User: Which surface of the endoribonuclease YoeB does this nanobody cover?

Target: MIKAWSDDAWDDYLYWHEQGNKSNIKKINKLIKDIDRSPFAGLGKPEPLKHDLSGKWSRRITDEHRLIYRVENETIFIYSAKDHY

Starting nanobody: QVQLVESGGGLVQAGGSLRLSCAASGFTVSSYTMHWYRQAPGKEREWVAAILSSGGSTHYADSVKGRFTISRDNAKNTVYLQMNSLKPEDTAVYYCNVHLNRGSSRLPSYWGQGTQVTVSS

The predicted pose of the binder on its target:
């Protein structure tokens, strides 16, 4: 699928590169590949989000960090790749 | 106005089959990802299956994969959940769900009233 990064998500991804955090980069890359294979089940305990994030999903990067995404129209929209909602 | 109406629930013996229907109005089911969720007594609502817009690829929770099939009939604007090899742990209220993509930062969520499925041993 097409990967579309919000400005915030792209800044999060670049943040991990700037910090040299190879573990988080590798995990984010694995999660995105797994979303492409299986959007709503698989790695990182996929969960549908509620309230103002309803329609979006999360997967765990670490205990502290989440990948927030949505799948529609053959596109993975990546909204966040740092912090916990 | 957007409306989702589930039907086809009932009481069935373990190993049996049921087909659930979700009749939609106010939007075109082929234009949006359609989901089935379920909620068992005393448990949180869990995701069951989805059919994506356009290409119509289907995706399933591990607990139902190989037993359940999601499909749609665009002419009837209806989504189905075929449930085979039913187990007592499949007992739940089943809901269909859509999030409409209206170009806002929020995605309005629409749910049906639910249909009860009871699987006896």
């Amino acid at each position: 699928m097409i990967k579309a990064w919000s400005d915030d998500a792209w800044d999060d991804y670049l943040y991990w590169h700037e910090q040299g955090n190879k573990s988080n980069i590798k995990k984010i890359n694995k999660l995105i590949k797994d979303i492409d294979r299986s959007p709503f089940a698989g790695l990182g305990k996929p969960e549908p989000l509620k309230h103002d994030l309803s329609g979006k999903w999360s997967r765990r990067i670490t205990d502290e960090h989440r990948l927030i995404y949505r799948v529609e129209n053959e596109t993975i929209f990546i909204y966040s790749a740092k912090d916990h909602y | 106005q957007v409306q989702l109406v589930e039907s086809g629930g009932g009481l069935v013996q373990a190993g049996g089959s049921l087909r659930l229907s979700c009749a939609a109005s106010g939007f075109t089911v082929s234009s949006y990802t359609m989901h089935w969720y379920r909620q068992a007594p005393g448990k949180e609502r869990e995701w069951v299956a989805a059919i994506l817009s356009s290409g119509g690829s289907t995706h399933y929770a591990d607990s139902v994969k190989g037993r359940f099939t999601i499909s749609r009939d665009n002419a009837k604007n209806t989504v189905y959940l075929q449930m085979n090899s039913l187990k007592p742990e499949d007992t739940a209220v089943y809901y269909c769900n859509v999030h409409l993509n209206r170009g806002s930062s929020r995605l309005p969520s629409y749910w049906g009233q639910g249909t009860q499925v009871t699987v006896s041993s």

Expert: It covers YoeB's loop around Pro39 and Phe40, the stretch from Pro48 to Trp57, and the strand and loop from Arg70 to Glu74. Numbering is sequential along each chain, not by an antibody scheme. All structures and binding effects here come from computation rather than measurement.

User: Binder Leu52 in CDR2 rests on target Phe40. In CDR3, Asn101 grazes target Arg70 and Arg106 lies against target Asp52. What does p.Leu52Tyr + p.Asn101Thr + p.Arg106Met do?

Expert: It is predicted to destabilize the complex severely. No reliable binding arrangement emerges, and the three replacements cannot be judged separately.

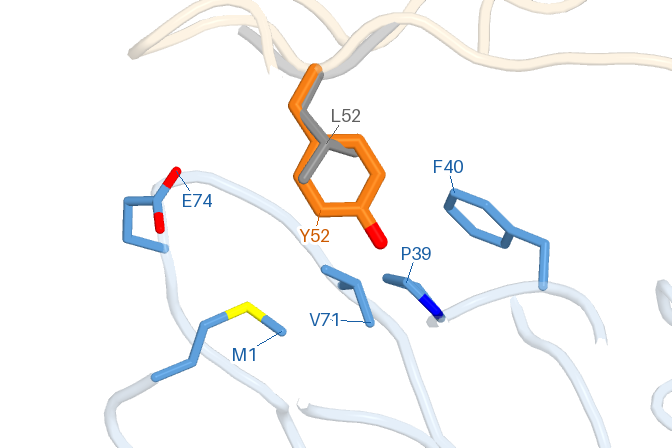
The p.Leu52Tyr variant is overlaid on the earlier pose near target Pro39, Phe40 and Val71, with the old side chain gray, the new orange and target residues blue. Each close-up shows one of several predicted models, with close polar atoms joined by dashes; the text counts only contacts that most of the models share.

User: And p.Leu52Tyr + p.Leu107Gln? Leu107 in CDR3 contacts target Gly55 and Arg70.

Expert: Predicted binding is greatly reduced, again without a dependable pose. Tyrosine may crowd target Phe40, or polar glutamine may replace leucine's packing poorly.

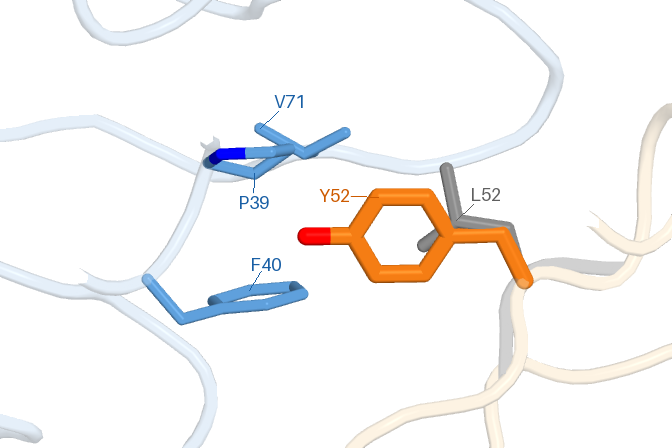
Here p.Leu52Tyr is overlaid on the earlier pose beside target Pro39, Phe40 and Val71.

User: His35 in CDR1 also touches target Phe40. How does p.His35Asp + p.Leu52Phe fare?

Expert: It ranks far lower, and its placement is uncertain. A charge beside that hydrophobic ring could be costly, as could extra bulk at binder position 52.

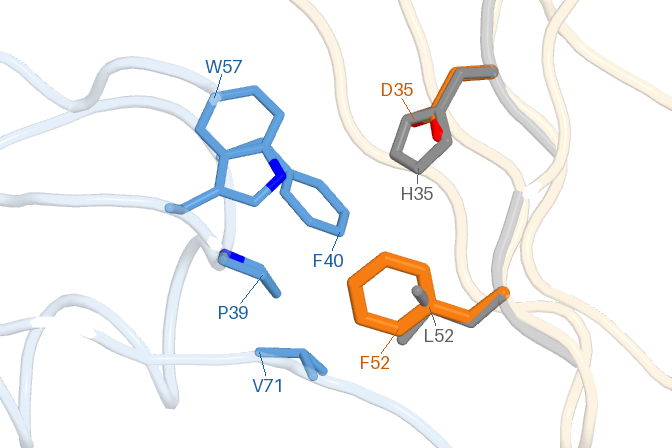
An overlay on the earlier pose shows p.His35Asp + p.Leu52Phe with target Phe40 and Trp57.

User: What about p.Ser31Thr + p.Pro108Asp + p.Ser109Asp? Ser31 in CDR1 brushes target Glu72 and Asn73. In CDR3, Pro108 has no lasting contact and Ser109 skims target Ser54.

Expert: This design outperforms the start in silico and becomes the incumbent. Asp109 hydrogen-bonds to and presses against target Ser54, while the binder's own Ser54 gains contact with target Glu74. Thr31 stays marginal and Asp108 stays clear. The new hydrogen bond plausibly helps, though its share is not isolated.

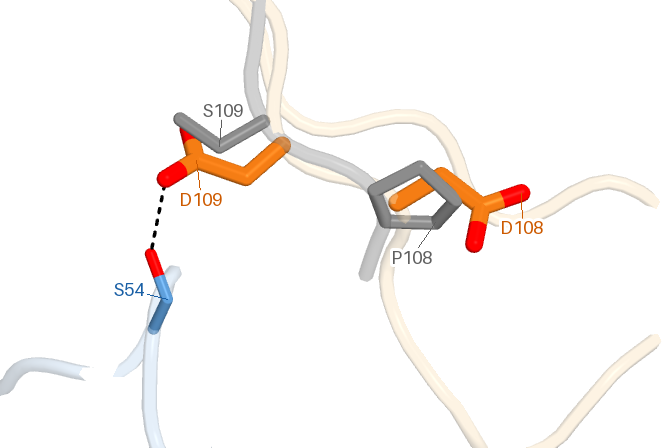
The replacements p.Pro108Asp + p.Ser109Asp appear with target Ser54.

User: Consider p.Tyr32Ile + p.Ser54Glu + p.His99Phe. Tyr32 in CDR1 grazes target Glu72, binder Ser54 in CDR2 meets target Glu74, and His99 in CDR3 hydrogen-bonds to target Ser54 and the Gly55 backbone.

Expert: The modelled interaction gets much weaker, with no trustworthy pose. Glutamate might repel target Glu74, and phenylalanine cannot make histidine's hydrogen bonds, but neither cause is established.

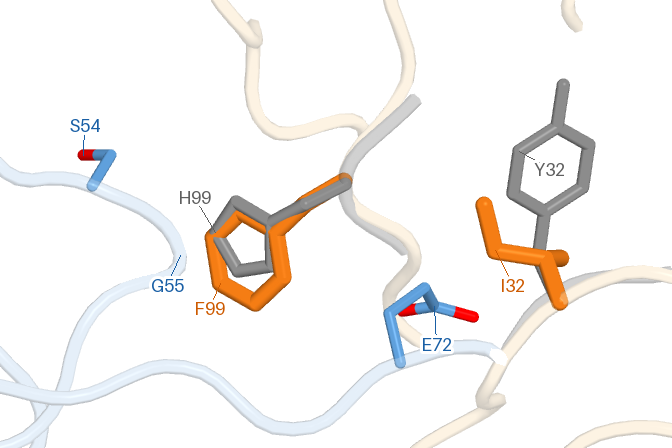
Target Ser54, Gly55 and Glu72 are drawn with p.Tyr32Ile + p.His99Phe.

User: Ser53 in CDR2 hydrogen-bonds to target Glu72 and Asn73. What happens with p.Tyr32Phe + p.Ser53Gln?

Expert: Predicted binding is reduced. Phe32 grazes target Glu72 as tyrosine does. Gln53 bonds to and leans on target Asn73 but loses Glu72, and binder Asp109 loses its packing against target Ser54. Short serine may bridge the two target residues better.

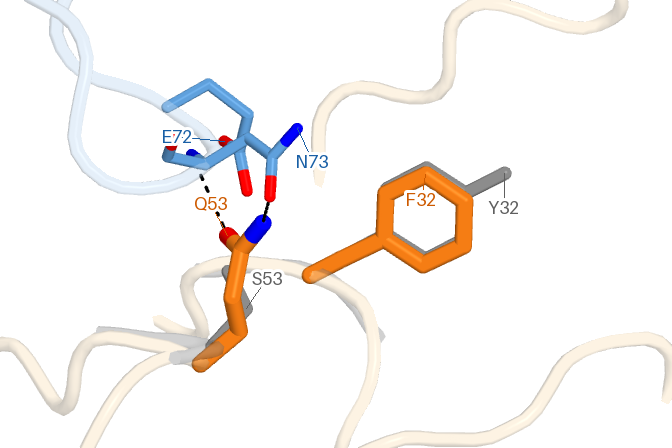
This view shows p.Tyr32Phe + p.Ser53Gln near target Glu72 and Asn73.

User: And p.Ser54Gly + p.Arg102Asp? Binder Ser54 sits against target Glu74, while Arg102 in CDR3 has no regular partner.

Expert: The pair is predicted to stabilize the complex and joins the incumbent. Neither new residue touches YoeB consistently, so contacts do not explain the gain. Glycine might ease the CDR2 turn.

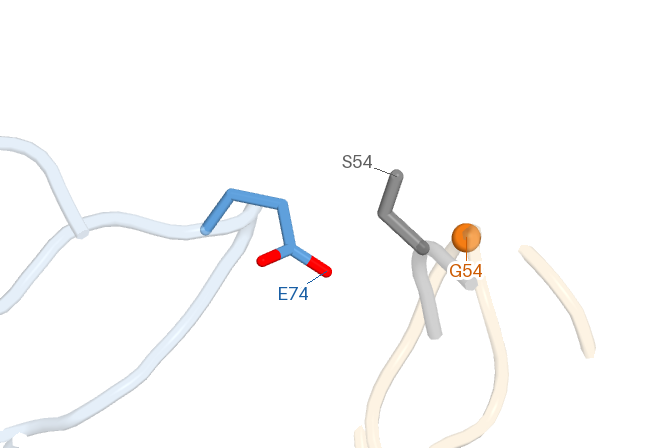
The site of p.Ser54Gly is shown beside target Glu74.

User: Thr33 in CDR1 lies on target Phe40 and hydrogen-bonds to Glu72 through both backbone and side chain. With Leu107 against target Gly55 and Arg70, what does p.Thr33Ser + p.Leu107Pro do?

Expert: It underperforms badly in silico. Ser33 only brushes target Val71, and Pro107 only brushes target His51 and Asp52. Binder Glu44 loses a salt bridge to target Lys50, and binder His99 its bond to target Gly55. Losing threonine's methyl group or constraining CDR3 with proline may shift the whole fit.

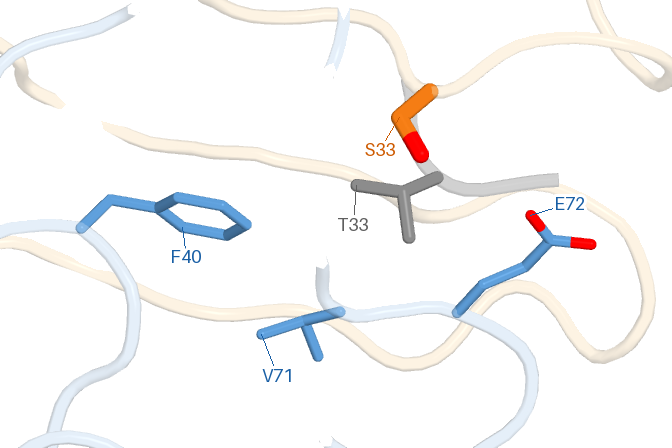
Target Phe40, Val71 and Glu72 are drawn with p.Thr33Ser.

User: Binder Asn101 hardly reaches target Arg70. How about p.Asn101Tyr?

Expert: Predicted binding is essentially unchanged, and the incumbent stays. Tyr101 finds no steady partner, suggesting this position contributes little.

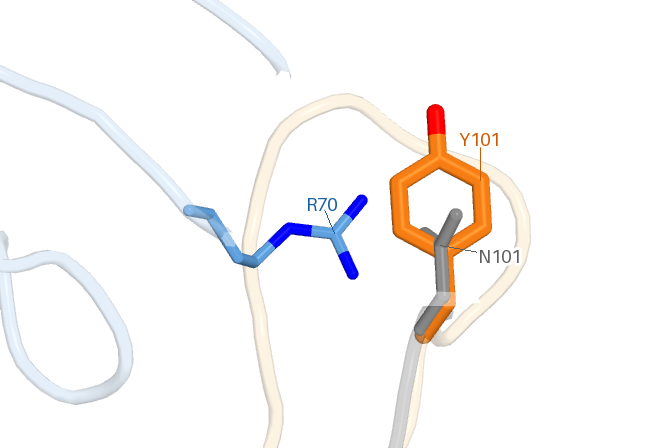
The replacement p.Asn101Tyr appears near target Arg70.

User: Binder His35 and CDR2's Ala50 both contact target Phe40. What of p.His35Ile + p.Ala50Leu?

Expert: It ranks much lower and yields no convincing pose. Both new residues are hydrophobic, but shape probably matters too: leucine may fill space that the target's ring needs.

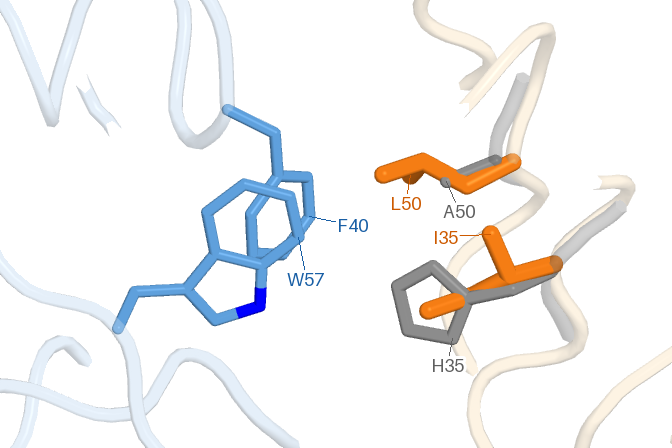
Target Phe40 and Trp57 accompany p.His35Ile + p.Ala50Leu.

User: What does p.His99Gln do, given histidine's hydrogen bonds to target Ser54 and Gly55?

Expert: It ranks about level with the incumbent and is not kept. Gln99 still rests on target Gly55 without either bond, so those bonds appear dispensable here.

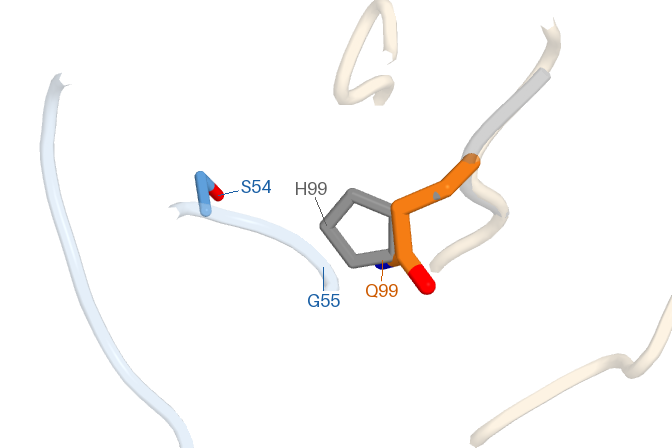
The replacement p.His99Gln is shown with target Ser54 and Gly55.

User: His59 in CDR2 touches target Pro39, while binder Asn101 and Leu107 both reach target Arg70. How does p.His59Phe + p.Asn101Val + p.Leu107Phe compare?

Expert: The modelled interaction gets weaker. Phe59 spreads across target Ser38, Pro39 and Phe40, but Val101 and Phe107 make no lasting contact, and binder Glu44's salt bridge to target Lys50 disappears. These losses may outweigh the broader packing.

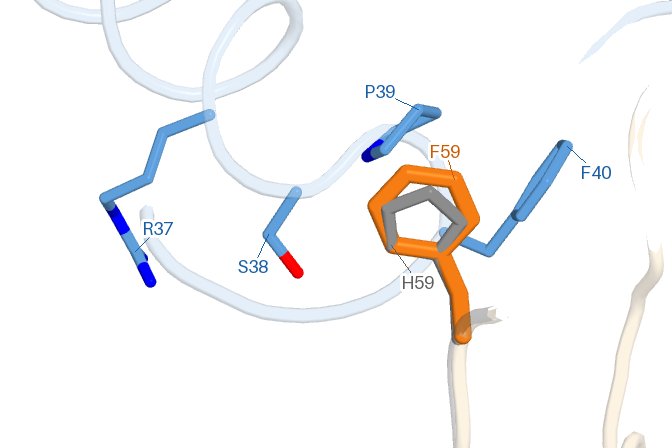
Target Arg37, Ser38, Pro39 and Phe40 are drawn around p.His59Phe.

User: Binder Leu52 now contacts target Phe40 and Val71, and Asn101 still skims target Arg70. What about p.Leu52Phe + p.Asn101Asp?

Expert: Predicted binding is sharply reduced, leaving no credible pose. Every design with an aromatic at binder position 52 behaves this way, which suggests crowding, although each carries other replacements.

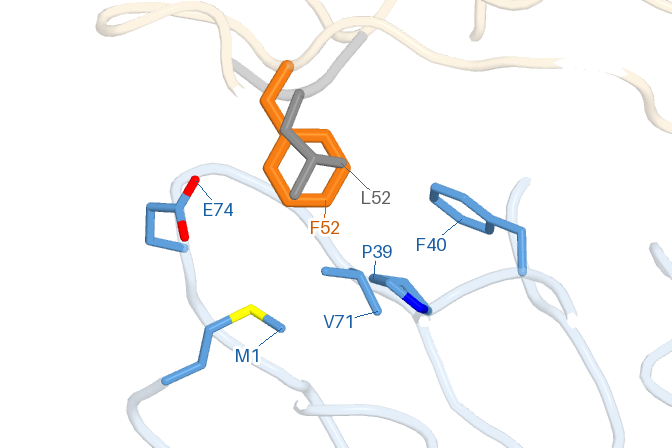
This close-up shows p.Leu52Phe with target Pro39, Phe40 and Val71.

User: Binder Asp109 hydrogen-bonds to target Ser54. What follows from p.Asp109Met?

Expert: That replacement alone is predicted to destabilize the complex strongly, and no pose is reliable. Methionine is longer and a poor hydrogen-bond partner, so the site likely prefers something short and polar.

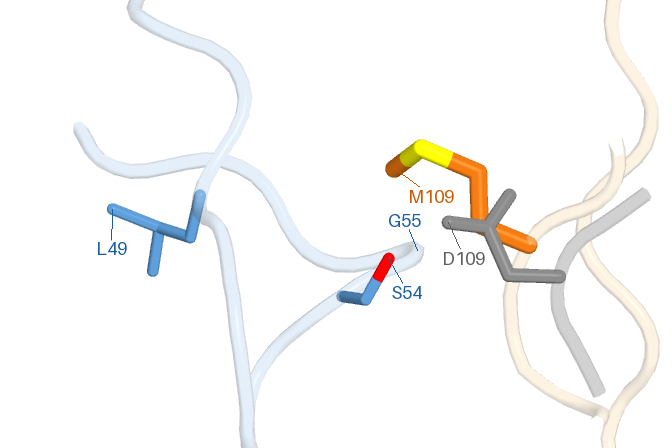
Target Leu49, Ser54 and Gly55 are shown around p.Asp109Met.

User: And p.His35Asn, where the binder's histidine meets target Phe40?

Expert: It underperforms by a wide margin in silico. Asn35 loses steady contact, although binder His59 now reaches target Phe40. With aspartate and isoleucine also appearing in much lower-ranked designs, histidine's flat ring seems to suit this spot.

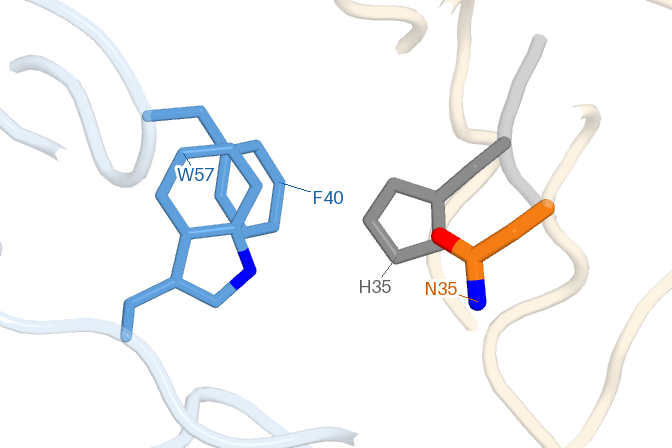
The replacement p.His35Asn appears beside target Phe40 and Trp57.

User: What about p.Ala50Arg + p.Ser53Asn + p.Asp109Arg? Ala50 touches target Phe40, Ser53 bonds to target Glu72 and the Asn73 backbone, and Asp109 bonds to target Ser54.

Expert: The modelled interaction gets far weaker, with no dependable arrangement. All three side chains grow, and the arginines add positive charge, so crowding or a buried charge could be responsible.

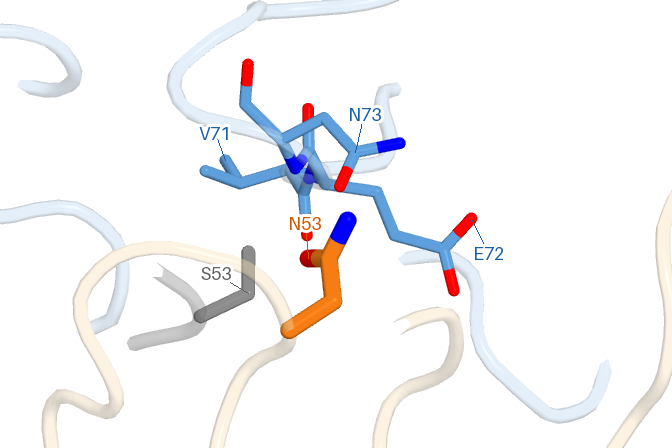
Target Val71, Glu72 and Asn73 are drawn with p.Ser53Asn.

User: Binder Tyr32 only brushes target Glu72. What does p.Tyr32Ser do?

Expert: Predicted binding is improved, making this the incumbent. Ser32 touches target Glu72 just as lightly, so the contacts offer no explanation. A smaller side chain may let CDR1 settle more easily.

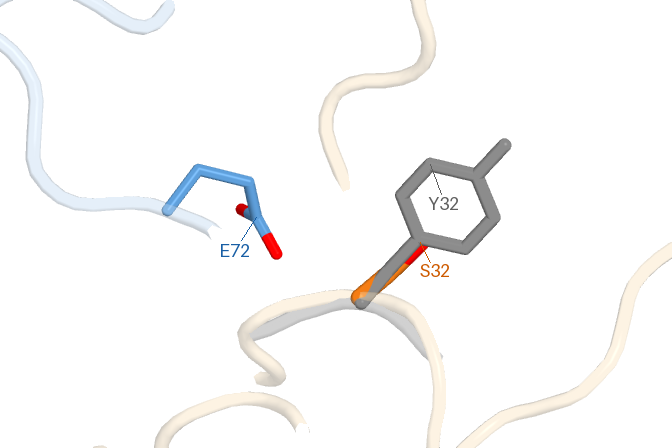
The replacement p.Tyr32Ser is shown near target Glu72.

User: Which design is best overall?

Expert: The one carrying p.Ser31Thr + p.Tyr32Ser + p.Ser54Gly + p.Arg102Asp + p.Pro108Asp + p.Ser109Asp. It ranks far higher than the start, with a confidently predicted interface.

Final nanobody: QVQLVESGGGLVQAGGSLRLSCAASGFTVSTSTMHWYRQAPGKEREWVAAILSGGGSTHYADSVKGRFTISRDNAKNTVYLQMNSLKPEDTAVYYCNVHLNDGSSRLDDYWGQGTQVTVSS

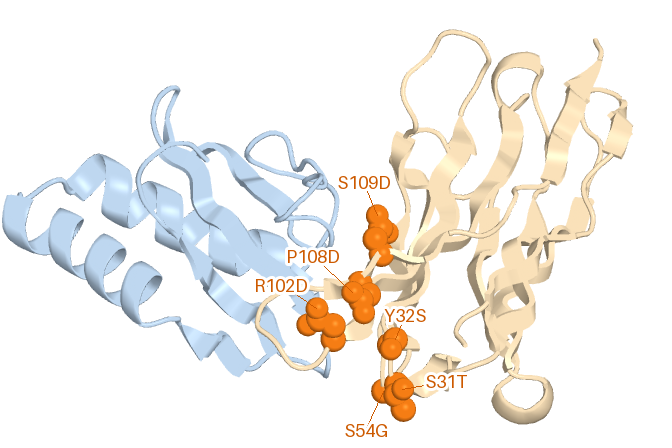
The final complex shows the target in pale blue, the binder in pale orange and side chains that differ from the start as orange spheres.

User: What does YoeB want from a binder?

Expert: The predictions favor a snug pocket for target Phe40, formed by binder Thr33, His35, Trp47, Ala50 and Leu52: a histidine ring at 35, a small residue at 50 and an aliphatic one at 52. Binder Tyr37 and His59 cover target Pro48 and Pro39.

Around the pocket, they favor short polar side chains: binder Thr33 and Ser53 for target Glu72, Ser53 also for Asn73, and binder Asp109 for target Ser54. Leucine at binder 107 suits target Gly55 and Arg70. On the binder, position 99 accepts histidine or glutamine, 101 tolerates tyrosine, and 32 does better with serine than tyrosine.

They disfavor asparagine at binder 35 and methionine at 109. On evidence from combined replacements only, they also weigh against bulk at binder 50, 52 and 53, and against giving up Thr33 or Leu107.